The target was a nucleotide excision repair endonuclease from Brevibacillus, possibly a single domain of it.

Target sequence: MINITVPDYQEIIIYRDIKSLRVIPRHRGGIYALFDKHDQLLWGGKSGNLRRRVRSHTTGKNKDTMAWHKEVSQIQIIYVEDAVDRAIYEAYMIGRSNPRPRYNVDLNLE

Starting nanobody, numbered sequentially along the chain: QVQLVESGGGLVQVGGSLRLSCVVSGSSFGTSTIGWYRQAPGKRREMVADINSLGFTKYAGSVKGRFTISRDNAKKTSYLQMNNVKPEDTGVYYCRLKSFDTYWGQGTQVTVSS

All structures and binding outcomes described here were computed, not measured.

## Step 1: T31R, G55F, K58Y

These edits left predicted affinity essentially unchanged, and the starting nanobody remained the working design. In CDR1, Arg31 replaced threonine's hydrogen bond to the target's Asp39 with a salt bridge but lost contact with Gln74. In CDR2, Phe55 met the target's Arg96 and Ser97 while giving up glycine's backbone hydrogen bond to Tyr92, and Tyr58 extended lysine's contact with Tyr9 to Asp8. Gains and losses may have cancelled.

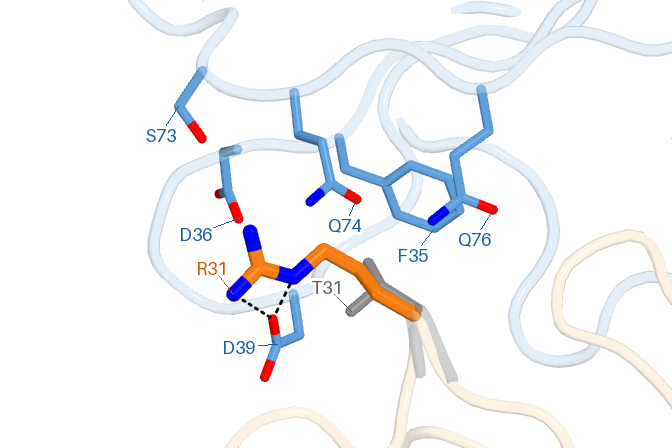
T31R near the target's Phe35, Asp39, Gln74 and Gln76, with the old side chain gray, the new one orange and target residues blue. In every panel, a dashed line is a polar contact in that particular model; the text goes by what most predictions agree on, which may be fewer bonds.

## Step 2: F29L, L54I, F100M

This variant was predicted to bind far worse, and no reliable complex was obtained. The binder's Phe29 had only grazed the target's Asp39, and Phe100 in CDR3 had rested against Arg16. Leu54 had been more involved, lying among the target's Ile12, Phe35, Ile78 and Met93. Isoleucine branches closer to the backbone and may have fitted this hydrophobic patch poorly, although its effect was not isolated.

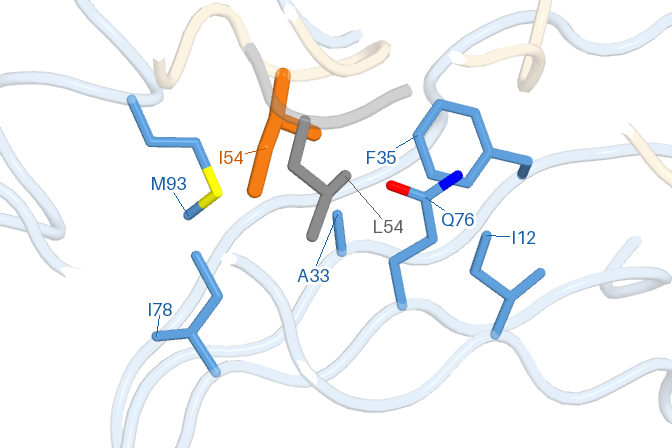
L54I among the target's Ile12, Phe35, Ile78 and Met93.

## Step 3: G30A, T33I, S99E

Predicted affinity fell sharply, and the binder could not be placed with confidence. The original residues had made only marginal contacts: Gly30 with the target's Phe35 and Asp39, Thr33 with Tyr9, and Ser99 with Arg16. Such light contacts did not explain so large a loss.

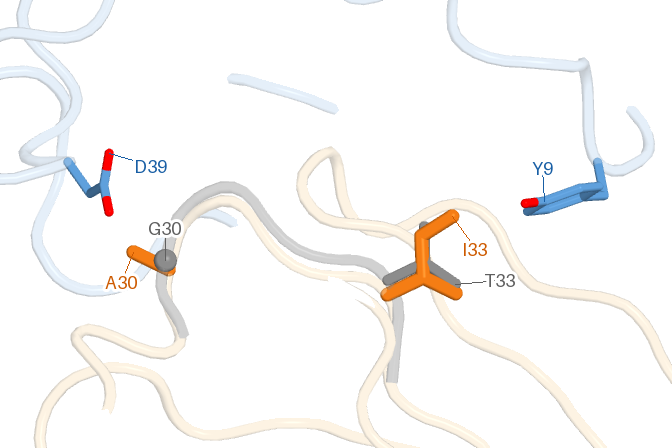
G30A and T33I with the target's Tyr9 and Asp39.

## Step 4: F56Y, T57S, F100Y

The result was a much poorer predicted binder with no dependable binding geometry. The binder's Phe56 had occupied a hydrophobic site formed by the target's Ile31, Ile78, Tyr89 and Tyr92, where an added hydroxyl could be costly to bury. Thr57 had bonded backbone to backbone with the target's Tyr9, and Phe100 had contacted Arg16, so the cause could also have lain there.

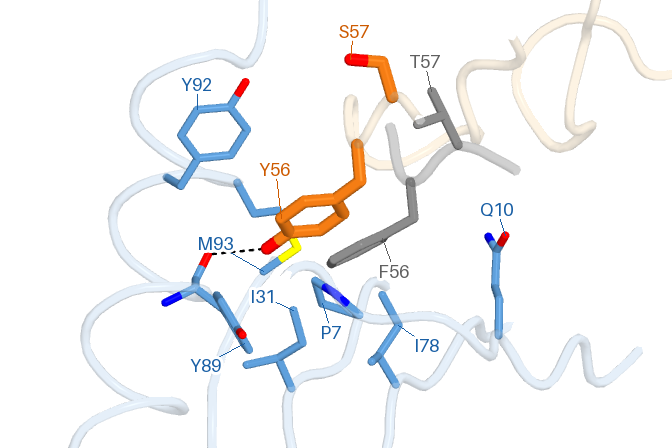
F56Y and T57S near the target's Ile31, Ile78, Tyr89 and Tyr92.

## Step 5: G30N, L54F, K58Y

The modelled interaction got stronger, and this variant became the working design. Phe54 kept leucine's contacts with the target's Ile12, Ile78 and Met93, left Phe35, and spread across the strand residues Ile31, Tyr32, Ala33, Gln76 and Ile77. The ring plausibly filled the space between strands and helix more completely.

Asn30 replaced glycine's slight contact with a hydrogen bond to the backbone of the target's Asp39, and Tyr58 again covered Asp8 and Tyr9. The combined gain came despite lost hydrogen bonds from the binder's Thr31 to Asp39 and from Thr57 to Tyr9.

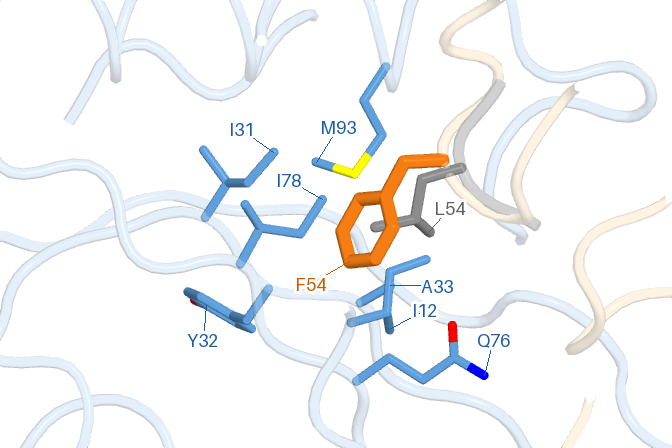
L54F among the target's Ile12, Ile31, Tyr32, Ala33, Gln76, Ile78 and Met93.

## Step 6: F54I, F56L, F100T

This combination was expected to be a far weaker binder than the new working design, and its placement was uncertain. It removed both rings that had engaged the hydrophobic surface around the target's Ile31 and Ile78, and smaller aliphatic side chains probably could not fill the same space. The binder's Phe100 had only brushed the target's Arg16, making it a less likely cause.

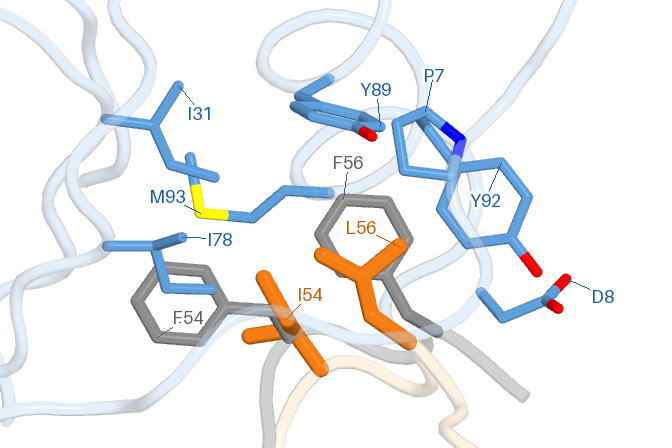
F54I and F56L near the target's Ile31, Ile78, Tyr89, Tyr92 and Met93.

## Step 7: G55F, T57A

Predicted affinity rose, and both edits were carried forward. Unlike in step 1, Phe55 preserved the backbone hydrogen bond to the target's Tyr92 while laying its ring against Tyr92, Arg96 and Ser97. An aromatic face suits both a tyrosine and the flat, charged end of an arginine, which may explain the gain. Ala57 lightly touched the target's Val6, where threonine had made no consistent contact, and the binder's Asn30 lost its packing against Asp39.

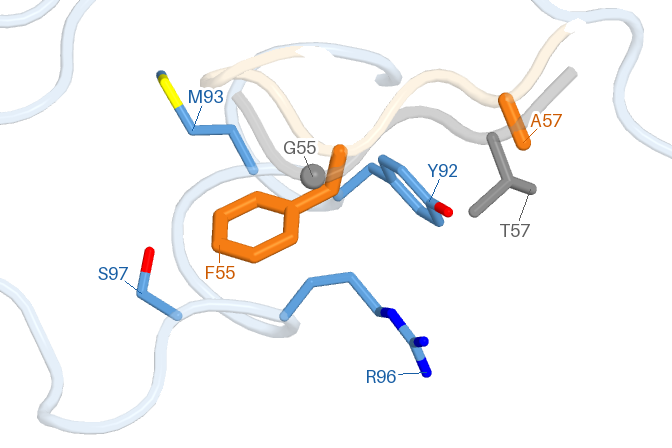
G55F and T57A near the target's Tyr92, Met93, Arg96 and Ser97.

## Step 8: T31S, F100R, T102V

The variant was a better predicted binder and became the working design. Ser31 kept threonine's contact with the target's Phe35 and backbone bond to Gln76. It gave up packing against Asp39 and Gln74 but hydrogen-bonded to Asp39 through both side chain and backbone. The backbones of the binder's Phe29 and Asn30 also bonded to Asp39, suggesting that CDR1 had settled around this carboxylate.

Arg100 replaced a ring contact with a like charge near the target's Arg16, and position 102 stayed clear of the interface, so the contacts showed no benefit from either CDR3 edit.

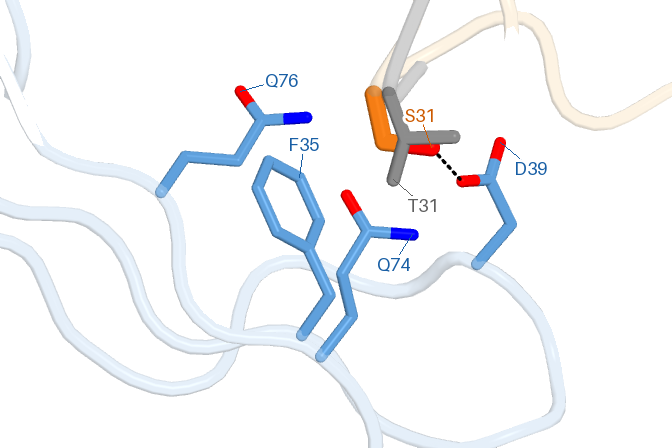
T31S beside the target's Phe35, Asp39, Gln74 and Gln76.

## Step 9: F54L, A57T

With these two reversions, the modelled interaction became much weaker. Leu54 still reached the target's Ile31, Ala33, Ile78 and Met93, but lost the ring's contacts with Ile12, Tyr32, Gln76 and Ile77. Thr57 only skimmed the target's Tyr92, while the binder's Phe55 no longer lay against that residue and Phe56 lost Pro7. Incomplete filling at position 54 was a likely cause, though Thr57 may have contributed.

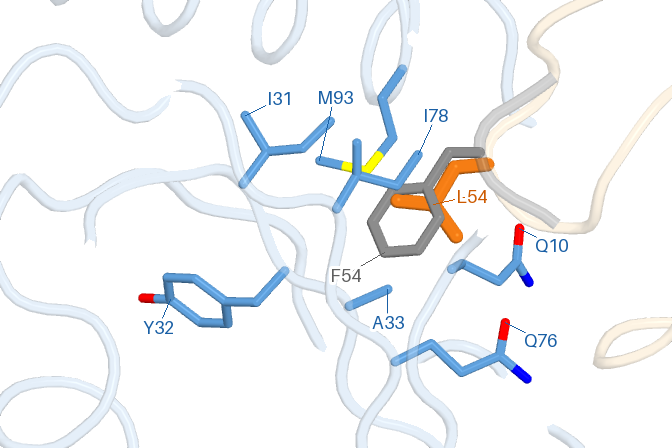
F54L among the target's Ile31, Tyr32, Ala33, Gln76, Ile78 and Met93.

## Step 10: S31Q, F55L, Y58H

This design was predicted to bind worse. Gln31 retained serine's hydrogen bonds and added one to the target's Gln74. However, Leu55 lost Ser97 and the backbone bond to Tyr92, and His58 kept only Tyr9, losing tyrosine's contact with Asp8 and hydrogen bond to the Pro7 backbone. The binder's Asn52 and Phe54 also left the target's Ile12. New polar contacts apparently did not compensate for a looser CDR2.

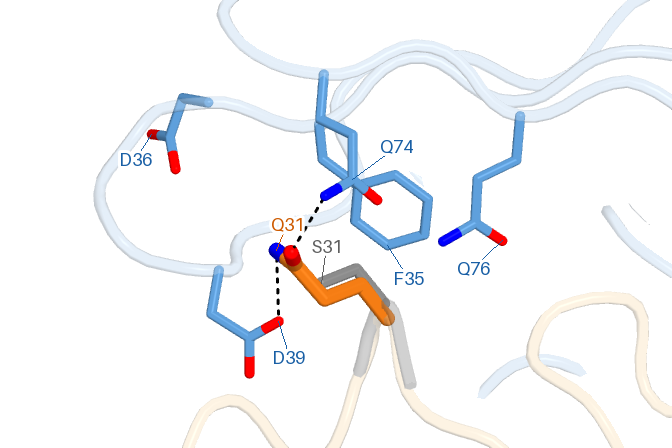
S31Q near the target's Phe35, Asp39, Gln74 and Gln76.

## Step 11: N30R, S53Y, F55Q

Predicted affinity dropped steeply. Arg30 kept its backbone bond to the target's Asp39 but turned its side chain towards Pro99. Tyr53 exchanged serine's hydrogen bond to Gln76 for one to Ser97 and lay against Ala33, Phe35, Leu41 and Met93. Gln55 kept only a faint contact with Tyr92 in place of the ring's hold on the helix. The binder's Phe54 lost Ile12 and Phe56 lost Tyr92, suggesting that the new contacts came at the expense of the central ones.

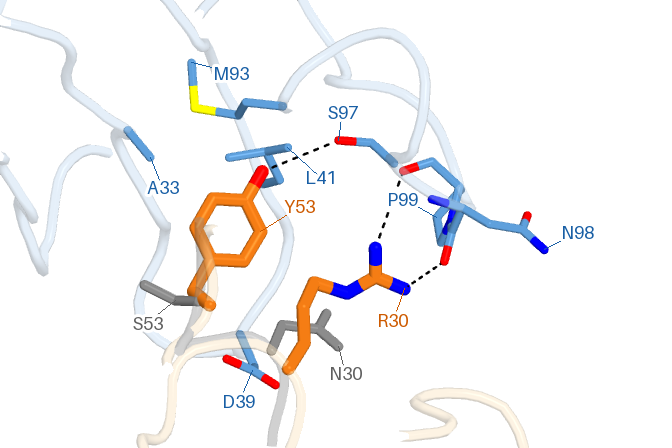
N30R and S53Y near the target's Ala33, Asp39, Leu41, Met93, Ser97 and Pro99.

## Step 12: S31R, D50S, F55L

These edits gave a poorer predicted binder, even though Arg31 and the binder's framework Lys76 both formed salt bridges with the target's Asp39. Position 50 made no lasting contact before or after. Leu55 touched the same helix region as phenylalanine but lacked the backbone bond to the target's Tyr92, and CDR2 contacts with Ile12 and Pro7 were lost. As in step 1, a salt bridge from position 31 brought no net predicted gain in its combination.

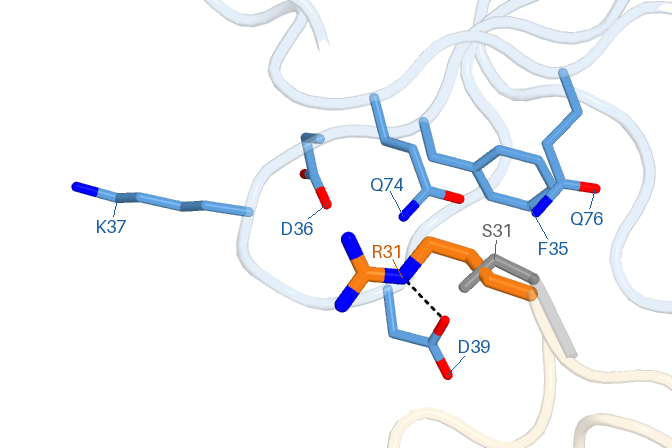
S31R beside the target's Phe35, Asp39, Gln74 and Gln76.

## Step 13: S28D, F54N, F56L

The variant was expected to be a much weaker binder, and no trustworthy complex emerged. Asn54 put a small polar amide where a ring had covered the target's Ile31, Ile78 and Met93. Leu56 removed the neighbouring ring, which by then spanned Val6, Pro7, Ile31, Ile78, Tyr89 and Tyr92. These losses probably mattered more than the charge introduced at position 28, where serine had touched the target's Asp39.

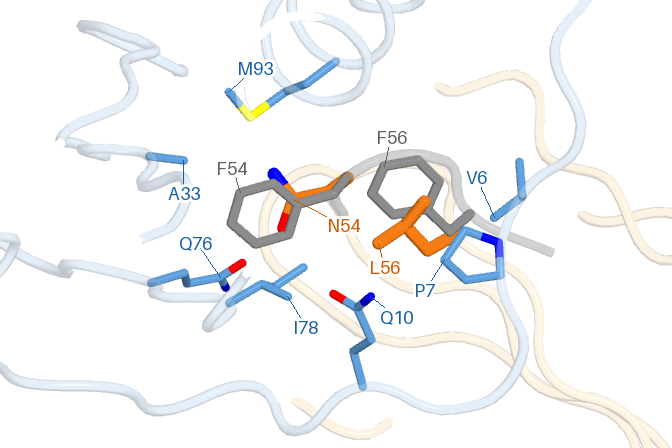
F54N and F56L near the target's Val6, Pro7, Gln76, Ile78 and Met93.

## Step 14: S31T, S53R, F54I

Binding was predicted to be far worse, with the binder's position unresolved. Thr31 had been compatible with earlier working designs, so the other edits were likelier causes. Arg53 introduced a long, charged side chain where serine had bonded to the target's Gln76, and Ile54 again removed the ring from the adjacent hydrophobic site.

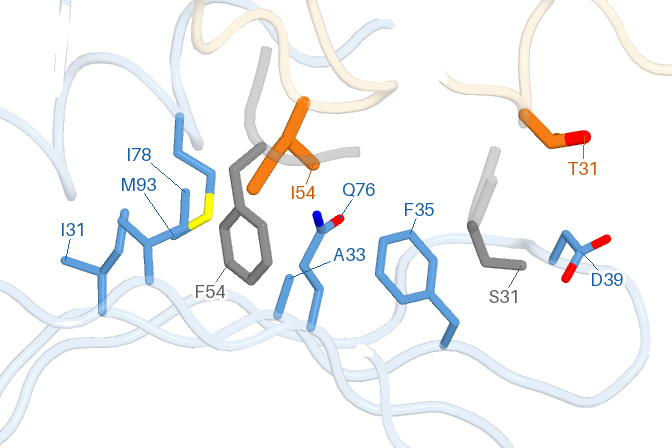
F54I and S31T near the target's Ile31, Phe35, Asp39, Gln76, Ile78 and Met93.

## Step 15: S31T, F54I, Y58N

The modelled interaction weakened greatly. Ile54 reached only the target's Ile31, Ile78 and Met93, supporting the inference that it underfilled the site. Thr31 regained contact with Gln74, but the hydrogen bonds to Asp39 from binder positions 29 and 31 and from the Asn30 backbone disappeared. Asn58 retained the target's Tyr9 while losing Pro7 and Asp8, so all three edited sites gave up contacts.

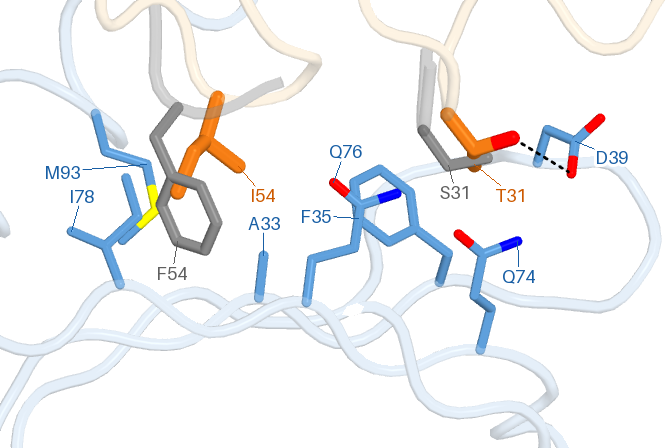
F54I and S31T with the target's Phe35, Asp39, Gln74, Gln76, Ile78 and Met93.

## Step 16: S53R, F54N, Y58L

This was a far poorer predicted binder, for which no convincing arrangement was found. Arg53 and Asn54 placed charged and polar groups at a largely hydrophobic surface, replacing a bond to the target's Gln76 and the ring's broad packing. Leu58 lacked the hydroxyl with which tyrosine could bond to the target's Pro7 backbone. Any of these could have contributed.

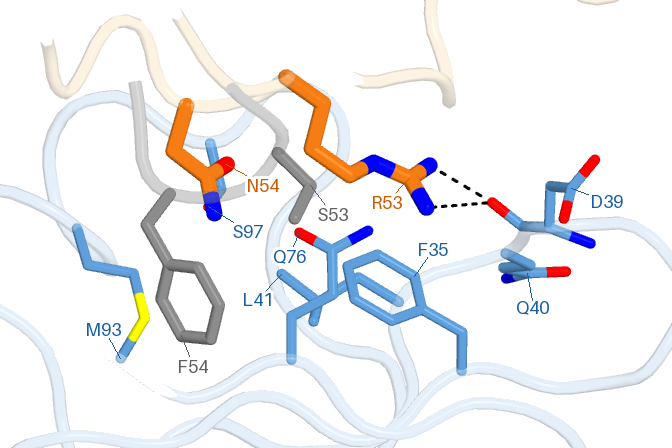
F54N and S53R near the target's Phe35, Leu41, Gln76, Met93 and Ser97.

## Step 17: F29Y, S53W, F56W

Predicted affinity fell by a large margin, and the binder shifted on the target. Tyr29 kept the backbone bond to the target's Asp39. Trp53 bonded to Glu11 and Gln76 and took up much of the surface used by the binder's Phe54, which lost Ile12 and Tyr32. Trp56 retained the target's Val6, Tyr89 and Tyr92 but lost Pro7, Ile31 and Ile78. The larger rings seemed to displace a well-fitted loop.

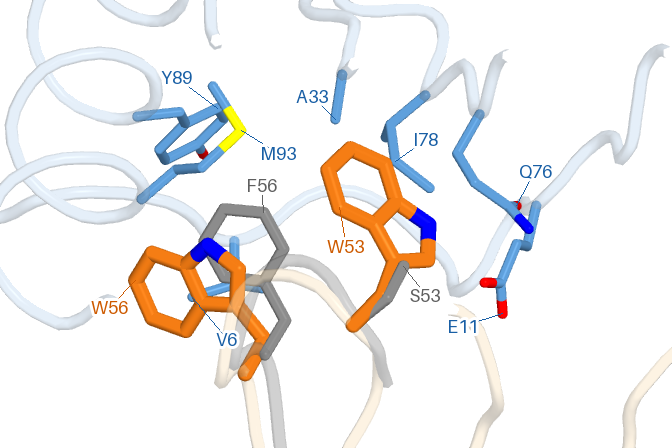
S53W and F56W near the target's Val6, Glu11, Gln76, Ile78, Tyr89 and Met93.

## Step 18: S28Y, S31G

The pair was predicted to bind worse. Tyr28 added contact with the target's His38 and a hydrogen bond to the Lys37 backbone. Gly31 kept the backbone bonds to Asp39 and Gln76 but lost serine's side-chain bond to Asp39 and its contact with Phe35, which may have loosened CDR1. Elsewhere, the binder's Arg100 traded its proximity to Arg16 for contacts with Tyr15, while Asn52 and Phe54 lost Ile12.

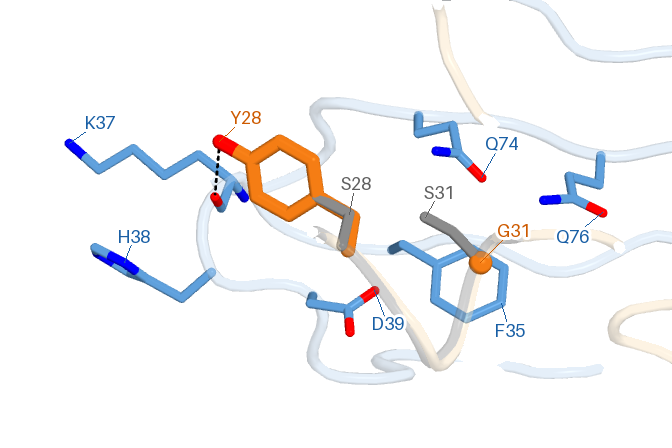
S31G and S28Y near the target's Phe35, Lys37, His38, Asp39 and Gln76.

## Step 19: S28D, A57E

Predicted affinity stayed about the same, and the working design was retained. Asp28 kept serine's contact with the target's Asp39 but brought like charges together, whereas Glu57 formed a salt bridge with Arg96 where alanine had made no consistent contact. The two effects may have offset each other, or both may have been small.

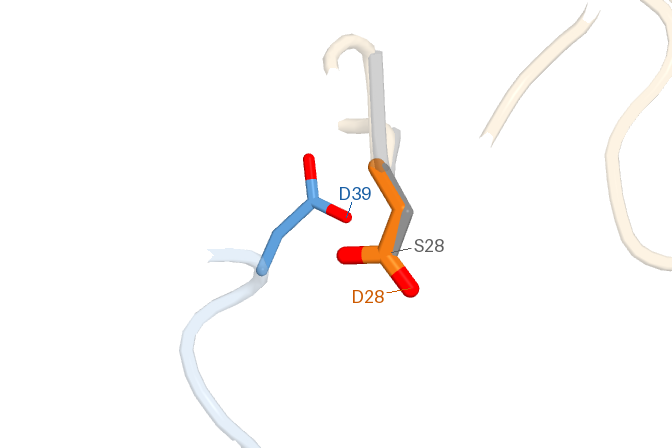
S28D beside the target's Asp39.

## The resulting design and the target's preferences

The best design was that of step 8, which carried G30N, T31S, L54F, G55F, T57A, K58Y, F100R and T102V. It was predicted to bind far better than the starting nanobody, with a confidently modelled interface.

Final sequence: QVQLVESGGGLVQVGGSLRLSCVVSGSSFNSSTIGWYRQAPGKRREMVADINSFFFAYYAGSVKGRFTISRDNAKKTSYLQMNNVKPEDTGVYYCRLKSRDVYWGQGTQVTVSS

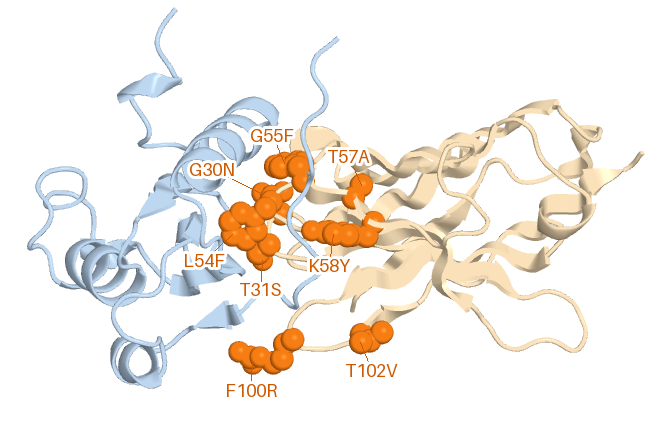
The whole final complex, with the target pale blue, the binder pale orange and side chains that differ from the start as orange spheres.

Because edits were always combined, preferences at single positions remained inferences. The predictions favored an aromatic CDR2 above all: Phe54 between the target's strands and Met93, Phe56 against Ile31, Ile78, Tyr89 and Tyr92, and Phe55 along the helix at Tyr92 and Arg96. Tyr58 supplied a ring and a hydroxyl for the target's Pro7 to Tyr9 loop, and a small polar Ser53 bonded to Gln76 without crowding its neighbours. In CDR1, they favored the compact hydrogen-bonding residues Asn30 and Ser31, which joined the loop backbone around the target's Asp39. Position 57 accommodated alanine or glutamate, and CDR3 made little direct contact.

The predictions argued against replacing Phe54 with smaller or polar residues, altering Phe56, losing the ring at 55 or the tyrosine at 58, and placing bulky residues at 53. Variants with added peripheral salt bridges showed no predicted gain, and new contacts did not make up for a disturbed fit of the central phenylalanines.